Designing a minibinder against an abasic site processing protein

The starting design is a 70-residue minibinder that rests two helices against the abasic site processing protein from Bacteriovoracales. Every structure and binding effect described here is computed, not measured.

Target sequence: MCFSIQAQTDLKELSQKLNTPLNTKAYESFRILQEFEASIDPLVLKKILGLKRKPSSDVFKTADKDGRIFPNYFTNVVTQDANERTISPMRYRIRPQGSQEEVPTKFNVFNARLDSLEKRQTWRPLFMKNHGIIAFDAFYEWVERDGKKALIKFHPEDGKLILAPCLWDEWTSKDKQISFKSFAIITTDPPKEIEAMGHDRCPIFLKEEYLDDWLNPKKLKTQDVYEILSHPYQEHYDYEWANFVRD

Starting design: DLEEKAEELKELIIMLTKKLKGFIKRLKNTPKEDHDTRKILRLVIRFVTAYIIALTDAYIKTVEEIKANQ

The predicted pose of the binder on its target:
């Protein structure tokens, strides 16, 4: 993955900016899962989750203080069910419903290419059914400039949050005692400003006017959803150089 | 070193026992209608209790081995 995301870490502020309530039960359950992981034999956790190896780091982890999100981190995802919009914690990397083990690491199940949504086995049952939105402040990407690697930060001109479409799934353990939700970001070709900097994929930046339609795909034809995804918010983004990677 | 192992097991048992007490209190204070939270708390209590038992067995075995080497 070539990009990283800076998410809003203040849940109250996020809820207010999105005019969307938190699923407080989901967040309480997530905190209990974090405490459970800290209080259980790692080998038992490995067995419950169907992991091939004993986890070397926290399974139920969130973004660091700076809000950067990488695969396997949990972050805040907007969904809508029966006209009730809510924010819930989900893992950035799909764990397919019913799976006995994690998808092998050689397969990318945290970014879903727009042109693969109806083709890939992992996306096909989710597309037009389980839609979500990640709201974040900025998108970060590595580029090569003058023979050096630099980190570029992109964000909207007007200081608004980026609304990035995602697909989500819910996994439940075999004994049905543990469950968690997970997501993959939908990616496409970047805008010209980003493409000129050497990037070949980026998240889709959804217009706010399409938010209800995106979150409620049952009311739409597949072609209407592709039309929504093809008209992103803001035709260009401001960018600024982040600090170079330190030695 | 068997004595270092025994001390580490003892410290872990004490810490988990404190956490277990906390989980039990949280279950007691969770409304009966909050089925999802109560379900996960009961799971946590069951597995933490099982872990404490397994560690206690390991502690006893380690102490017996120390005595056998004296």
């Amino acid at each position: 993955m070539c990009f990283s995301i800076q998410a809003q870490t203040d849940l109250k502020e996020l809820s207010q900016k999105l005019n969307t309530p938190l699923n407080t039960k989901a967040y309480e359950s997530f905190r209990i899962l974090q405490e459970f992981e800290a209080s259980i034999d790692p080998l038992v956790l490995k067995k419950i989750l169907g992991l091939k190896r004993k986890p070397s780091s926290d399974v139920f982890k969130t973004a660091d203080k700076d809000g950067r999100i990488f695969p396997n981190y949990f972050t805040n995802v907007v969904t809508q069910d029966a006209n009730e919009r809510t924010i819930s914690p989900m893992r950035y990397r799909i764990r397919p419903q019913g799976s006995q083990e994690e998808v092998p690491t050689k397969f990318n199940v945290f970014n879903a290419r727009l042109d693969s949504l109806e083709k890939r086995q992992t996306w096909r049952p989710l597309f037009m059914k389980n839609h979500g939105i990640i709201a974040f402040d900025a998108f970060y990407e590595w580029v090569e400039r003058d023979g050096k690697k630099a980190l570029i930060k992109f964000h909207p001109e007007d200081g608004k949050l980026i609304l990035a479409p995602c697909l989500w799934d819910e996994w439940t353990s075999k004994d049905k005692q543990i469950s968690f939700k997970s997501f993959a970001i939908i990616t496409t070709d970047p805008p010209k400003e980003i493409e000129a900097m050497g990037h070949d994929r980026c998240p889709i930046f959804l217009k706010e006017e399409y938010l209800d339609d995106w979150l409620n795909p049952k009311k739409l034809k597949t072609q209407d959803v592709y039309e929504i995804l093809s008209h992103p918010y803001q035709e260009h983004y401001d960018y600024e150089w982040a600090n170079f990677v330190r030695d | 070193d068997l004595e270092e192992k025994a001390e580490e097991l003892k410290e872990l048992i004490i810490m988990l026992t404190k956490k277990l007490k906390g989980f039990i209190k949280r279950l007691k204070n969770t409304p009966k209608e909050d089925h999802d939270t109560r379900k996960i708390l009961r799971l946590v209590i069951r597995f933490v209790t099982a872990y404490i038992i397994a560690l206690t067995d390991a502690y006893i075995k380690t102490v017996e081995e120390i005595k056998a080497n004296q």

On the binder's first helix, L16 meets target S39, while F23 and R26 meet target E35. On the second, I40, L41, V44, F47, V48 and Y51 line a largely hydrophobic stretch from target I32 to I48. Binder K39, L43 and R46 reach the target loop spanning K176 to I178. Each round edits the current lead, the best design up to that point.

Q: What does I40L do in the binder's second helix?

A: It is predicted to boost binding greatly and becomes the current lead. Leucine keeps isoleucine's contacts with target I32 and L33 and adds S29, while binder D34 gains contact with target K25. The two side chains match in size, so shape probably explains the gain.

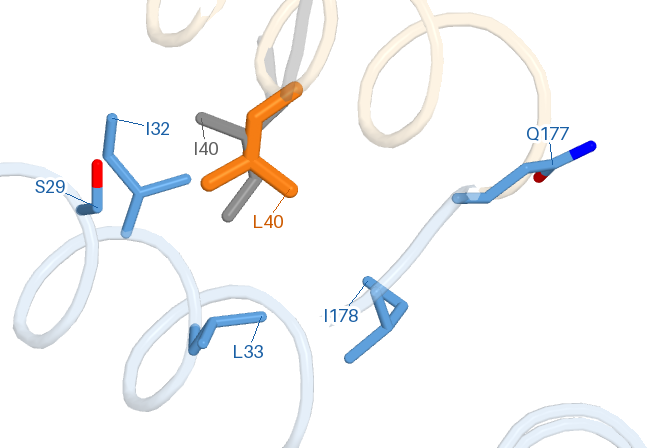
I40L, with the old side chain gray, the new one orange, and target S29, I32 and L33 blue. Each close-up shows one of several predicted models, with close polar atoms joined by dashes; the text counts only contacts that most of the models share.

Q: What follows from F47E, further along that helix?

A: Predicted affinity is higher, and the edit is kept. Phenylalanine touches target F36, I40, V44 and I48, whereas glutamate retains only F36. The lost contacts do not explain the gain, though the bulky ring may fit awkwardly.

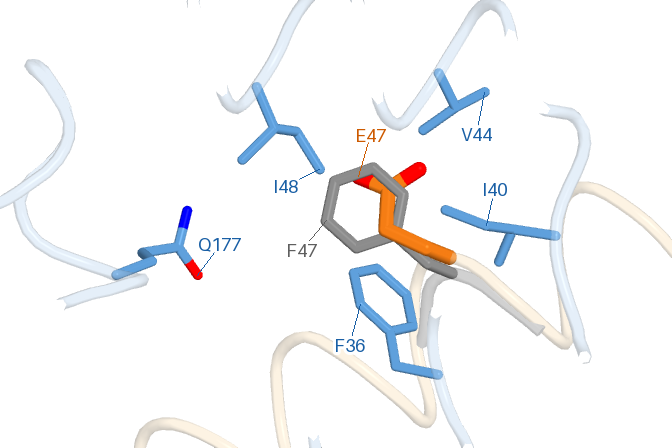
F47E beside target F36, I40, V44 and I48.

Q: How do R26S and V44Q, one on each helix, fare together?

A: Predicted affinity is far lower, so the current lead stands. Binder R26 normally touches target I32 and forms a salt bridge with E35, and binder V44 rests on target F36. The variant cannot be placed reliably. A polar glutamine may suit that aromatic surface poorly, but this round cannot separate the edits.

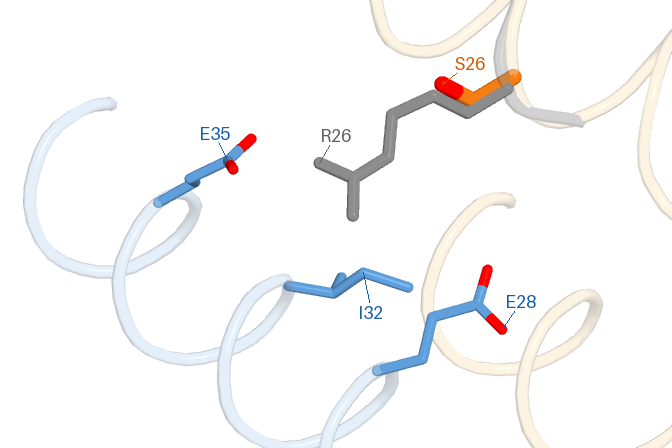
R26S, overlaid on the earlier design's pose, near target E28, I32 and E35.

Q: What about T37I, early in the second helix?

A: This edit is predicted to boost binding and is carried forward. Threonine only grazes target K25, E28, S29 and I32, while isoleucine settles against K25 and E28, plausibly along their carbon stems. A close approach between negatively charged binder D34 and target E28 also disappears, which may help.

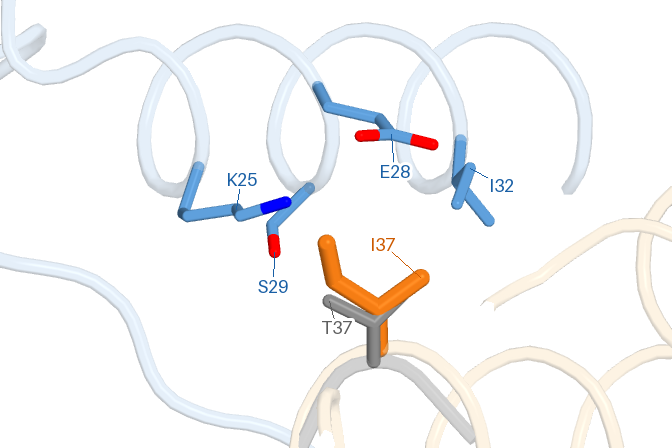
T37I with target K25, E28, S29 and I32.

Q: What does R26T do in the first helix?

A: Predicted affinity is about the same, and arginine stays. Threonine gives up the salt bridge to target E35 and just brushes E28 and R31. Binder K19 loses its hydrogen bond to the backbone of target A38, while binder D34 gains contact with target K25. The bridge from position 26 appears dispensable.

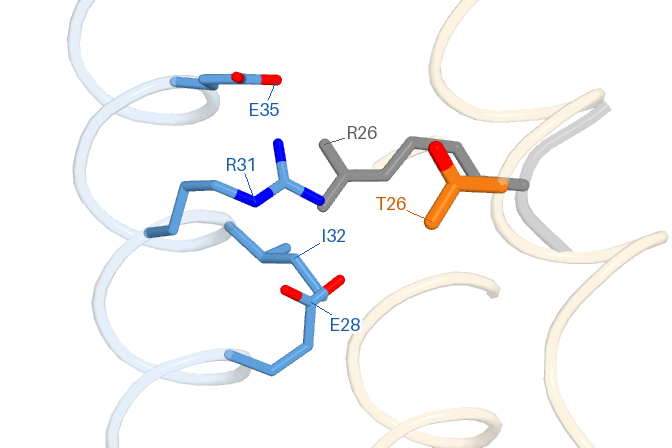
R26T near target E28, R31, I32 and E35.

Q: What happens when K19A, in the first helix, accompanies V44I?

A: The pair is predicted to diminish binding sharply and is dropped. Alanine loses lysine's hydrogen bond to target A38 and hardly reaches S39. Isoleucine, like valine, contacts target F36, and its extra carbon might crowd the site. Either edit could be responsible.

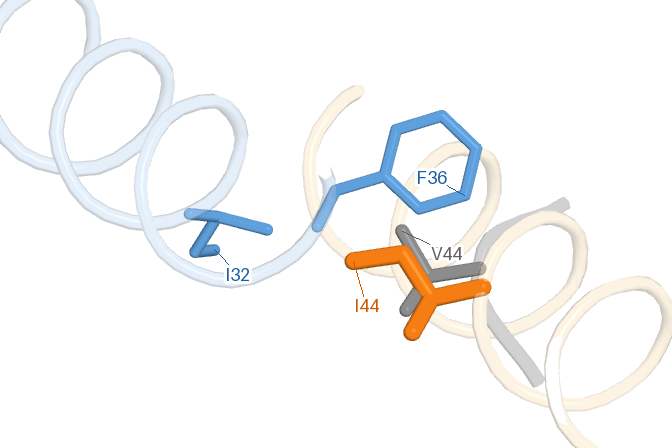
V44I beside target I32 and F36.

Q: How does D34W, in the binder's loop, compare?

A: It leaves predicted binding essentially unchanged and is not adopted. Aspartate's salt bridge with target K25 gives way to tryptophan lying against the same lysine. Contacts elsewhere shift both ways, so gains and losses may cancel.

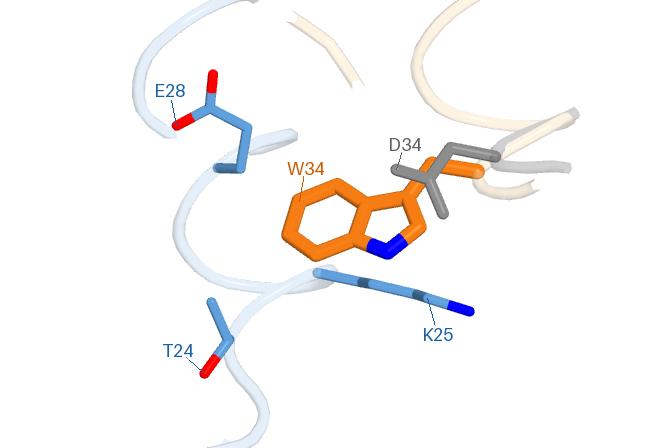
D34W with target T24, K25 and E28.

Q: What comes of R46K in the second helix?

A: Predicted affinity holds level, and the current lead stays. Arginine now only skims target D175 and Q177, and lysine finds no lasting partner, suggesting that little depends on this side chain.

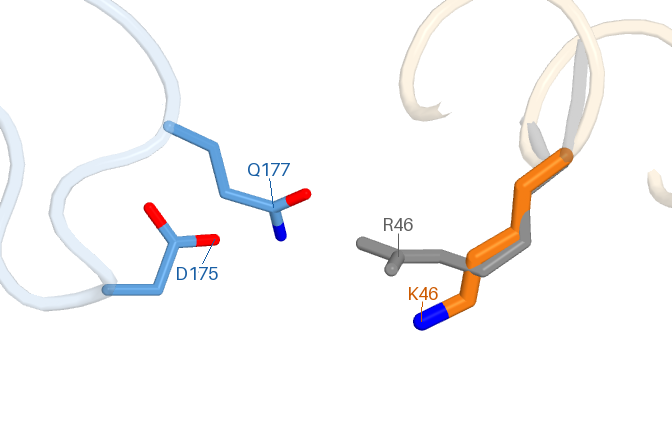
R46K near target D175 and Q177.

Q: What if R26V is combined with Y51T?

A: Predicted affinity is much lower, and neither edit is kept. Valine loses the bridge to target E35. Tyrosine spans target S39, I40 and D41, but threonine scarcely reaches I40. Hydrogen bonds to the target backbone at A38 and K176 also vanish. Since similarly shaped threonine is tolerated at binder position 26, Y51T is the likelier cause, though it is not tested alone.

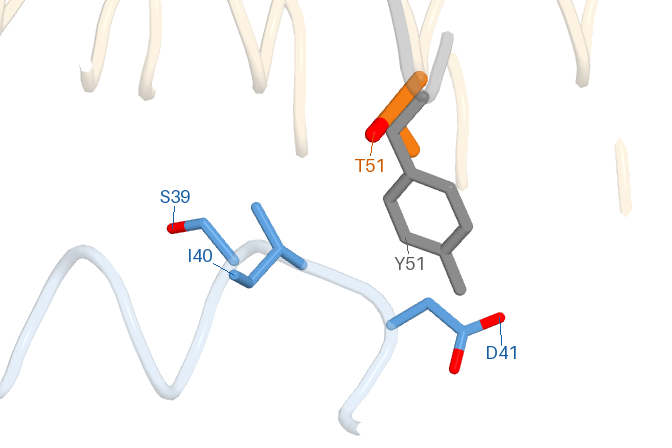
Y51T beside target S39, I40 and D41.

Q: How does L41I play out in the second helix?

A: It is predicted to diminish binding, so leucine remains. Both side chains touch target I32, but binder Y51 loses contact with target S39. As at binder position 40, branching next to the backbone may fit less well.

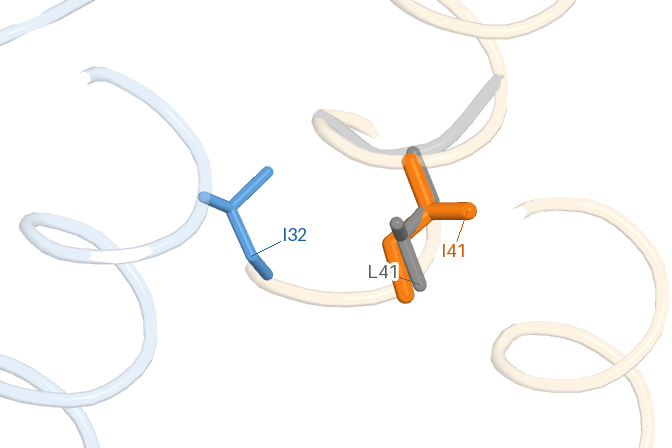
L41I with target I32.

Q: What is the effect of R26P?

A: Predicted affinity is lower, and the edit is set aside. Proline makes no stable target contact, and both the bridge to target E35 and binder K19's bond to target A38 are lost. Threonine loses those without penalty, so proline's tendency to disrupt helices is the more plausible reason.

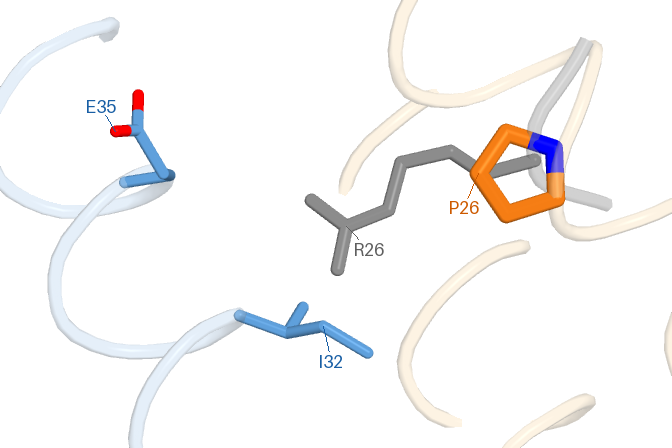
R26P near target I32 and E35.

Q: What do R26K and L43Y do together?

A: They are predicted to boost binding, and both join the current lead. Tyrosine keeps leucine's contacts with target Q177 and I178 and extends to F36. Lysine 26 only grazes target I32, while binder K19 takes over the bridge to target E35, trading its A38 bond for contact with S39. Binder V48 also reaches target F36. Fuller packing around that ring may help, but neither edit can be credited alone.

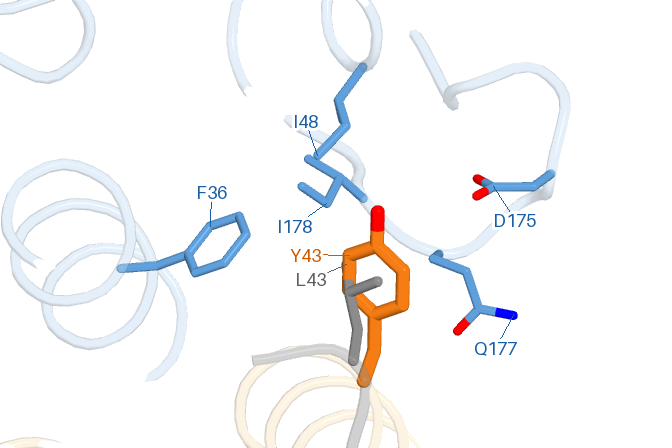
L43Y with target F36, Q177 and I178.

Q: What does V44K do in the middle of the interface?

A: Predicted affinity is far lower, and valine is retained. Valine sits against target F36, whereas the lysine variant has no dependable modelled placement. Burying a long, charged side chain there is probably costly.

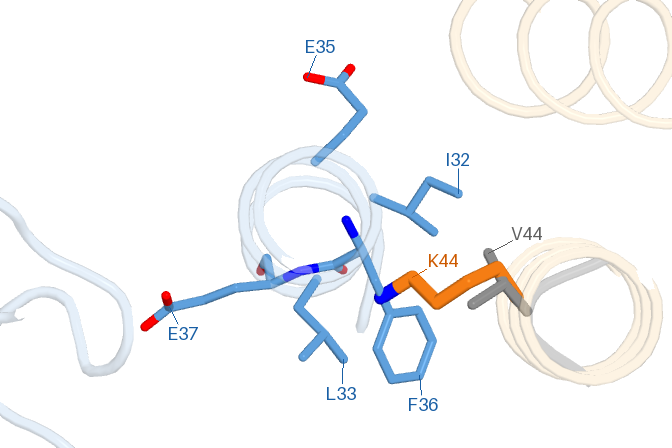
V44K, overlaid on the earlier design's pose, near target I32, L33, E35 and F36.

Q: How does the design respond to Y51P?

A: The edit is predicted to diminish binding and is discarded. Tyrosine's contacts with target S39, I40 and D41 go unreplaced, and binder V48 loses target S39. Missing ring contacts would fit both this round and the one containing Y51T, and proline may also strain the helix.

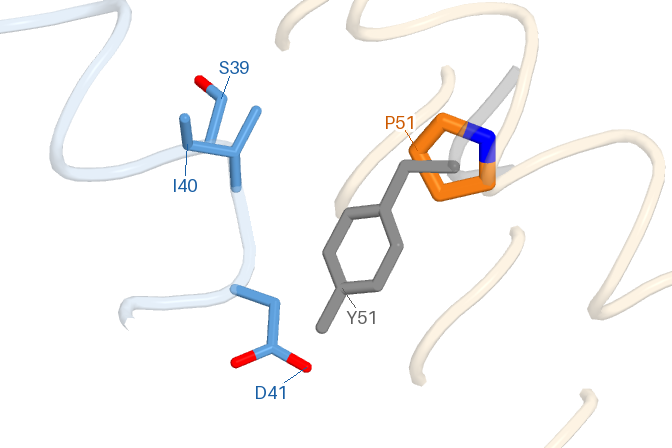
Y51P beside target S39, I40 and D41.

Q: What about K19R in the first helix?

A: Predicted binding barely moves, so lysine stays. Arginine exchanges the bridge to target E35 and contact with S39 for packing and a backbone hydrogen bond at A38, apparently an even trade.

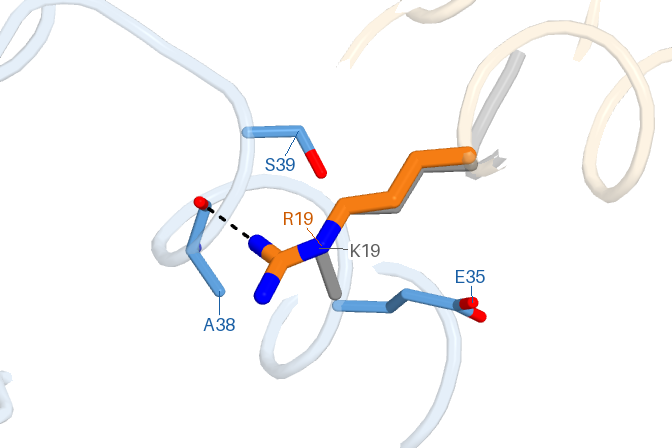
K19R with target E35, A38 and S39.

Q: What happens with E47M in the second helix?

A: Predicted affinity is similar, and glutamate remains. Both side chains contact target F36. This suggests that the earlier gain from F47E owes more to removing the ring than to adding a charge.

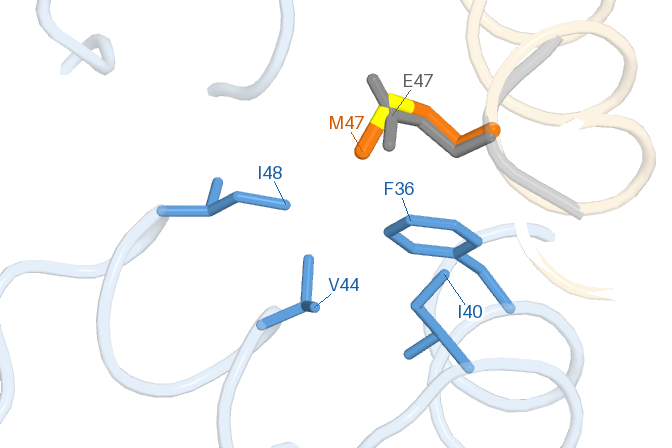
E47M beside target F36, I40, V44 and I48.

The best design overall carries R26K, T37I, I40L, L43Y and F47E, and its predicted affinity is far higher than that of the starting design.

Final design: DLEEKAEELKELIIMLTKKLKGFIKKLKNTPKEDHDIRKLLRYVIREVTAYIIALTDAYIKTVEEIKANQ

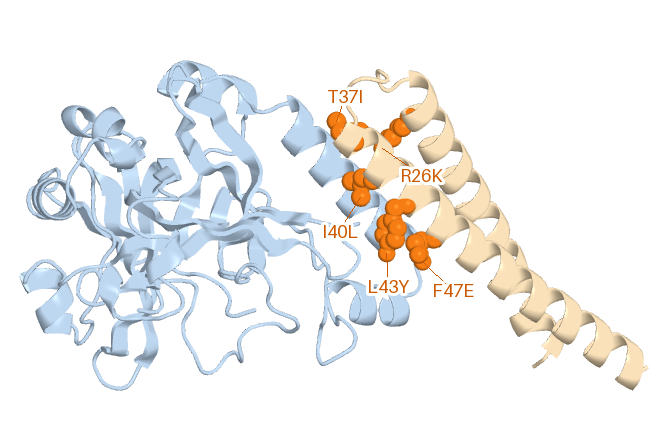
The whole final complex, with the target pale blue, the binder pale orange, and side chains that differ from the start as orange spheres.

The predictions favor a binder that fits hydrophobic side chains closely along the target helix from K25 to S39, especially around I32 and F36. On the binder, that means isoleucine at 37, leucine rather than isoleucine at 40 and 41, and compact valine at 44. Tyrosine at 51 covers target S39 to D41, and tyrosine at 43, favored together with lysine at 26, links target F36 to the nearby loop. Binder position 47 does better with flexible glutamate or methionine than with phenylalanine. Binder positions 19, 26, 34 and 46 allow some variation, although only lysine and arginine have support at 19. The predictions argue against lysine at 44 and proline at 26 or 51, and the paired edits suggest caution with any larger side chain at 44 or smaller one at 51.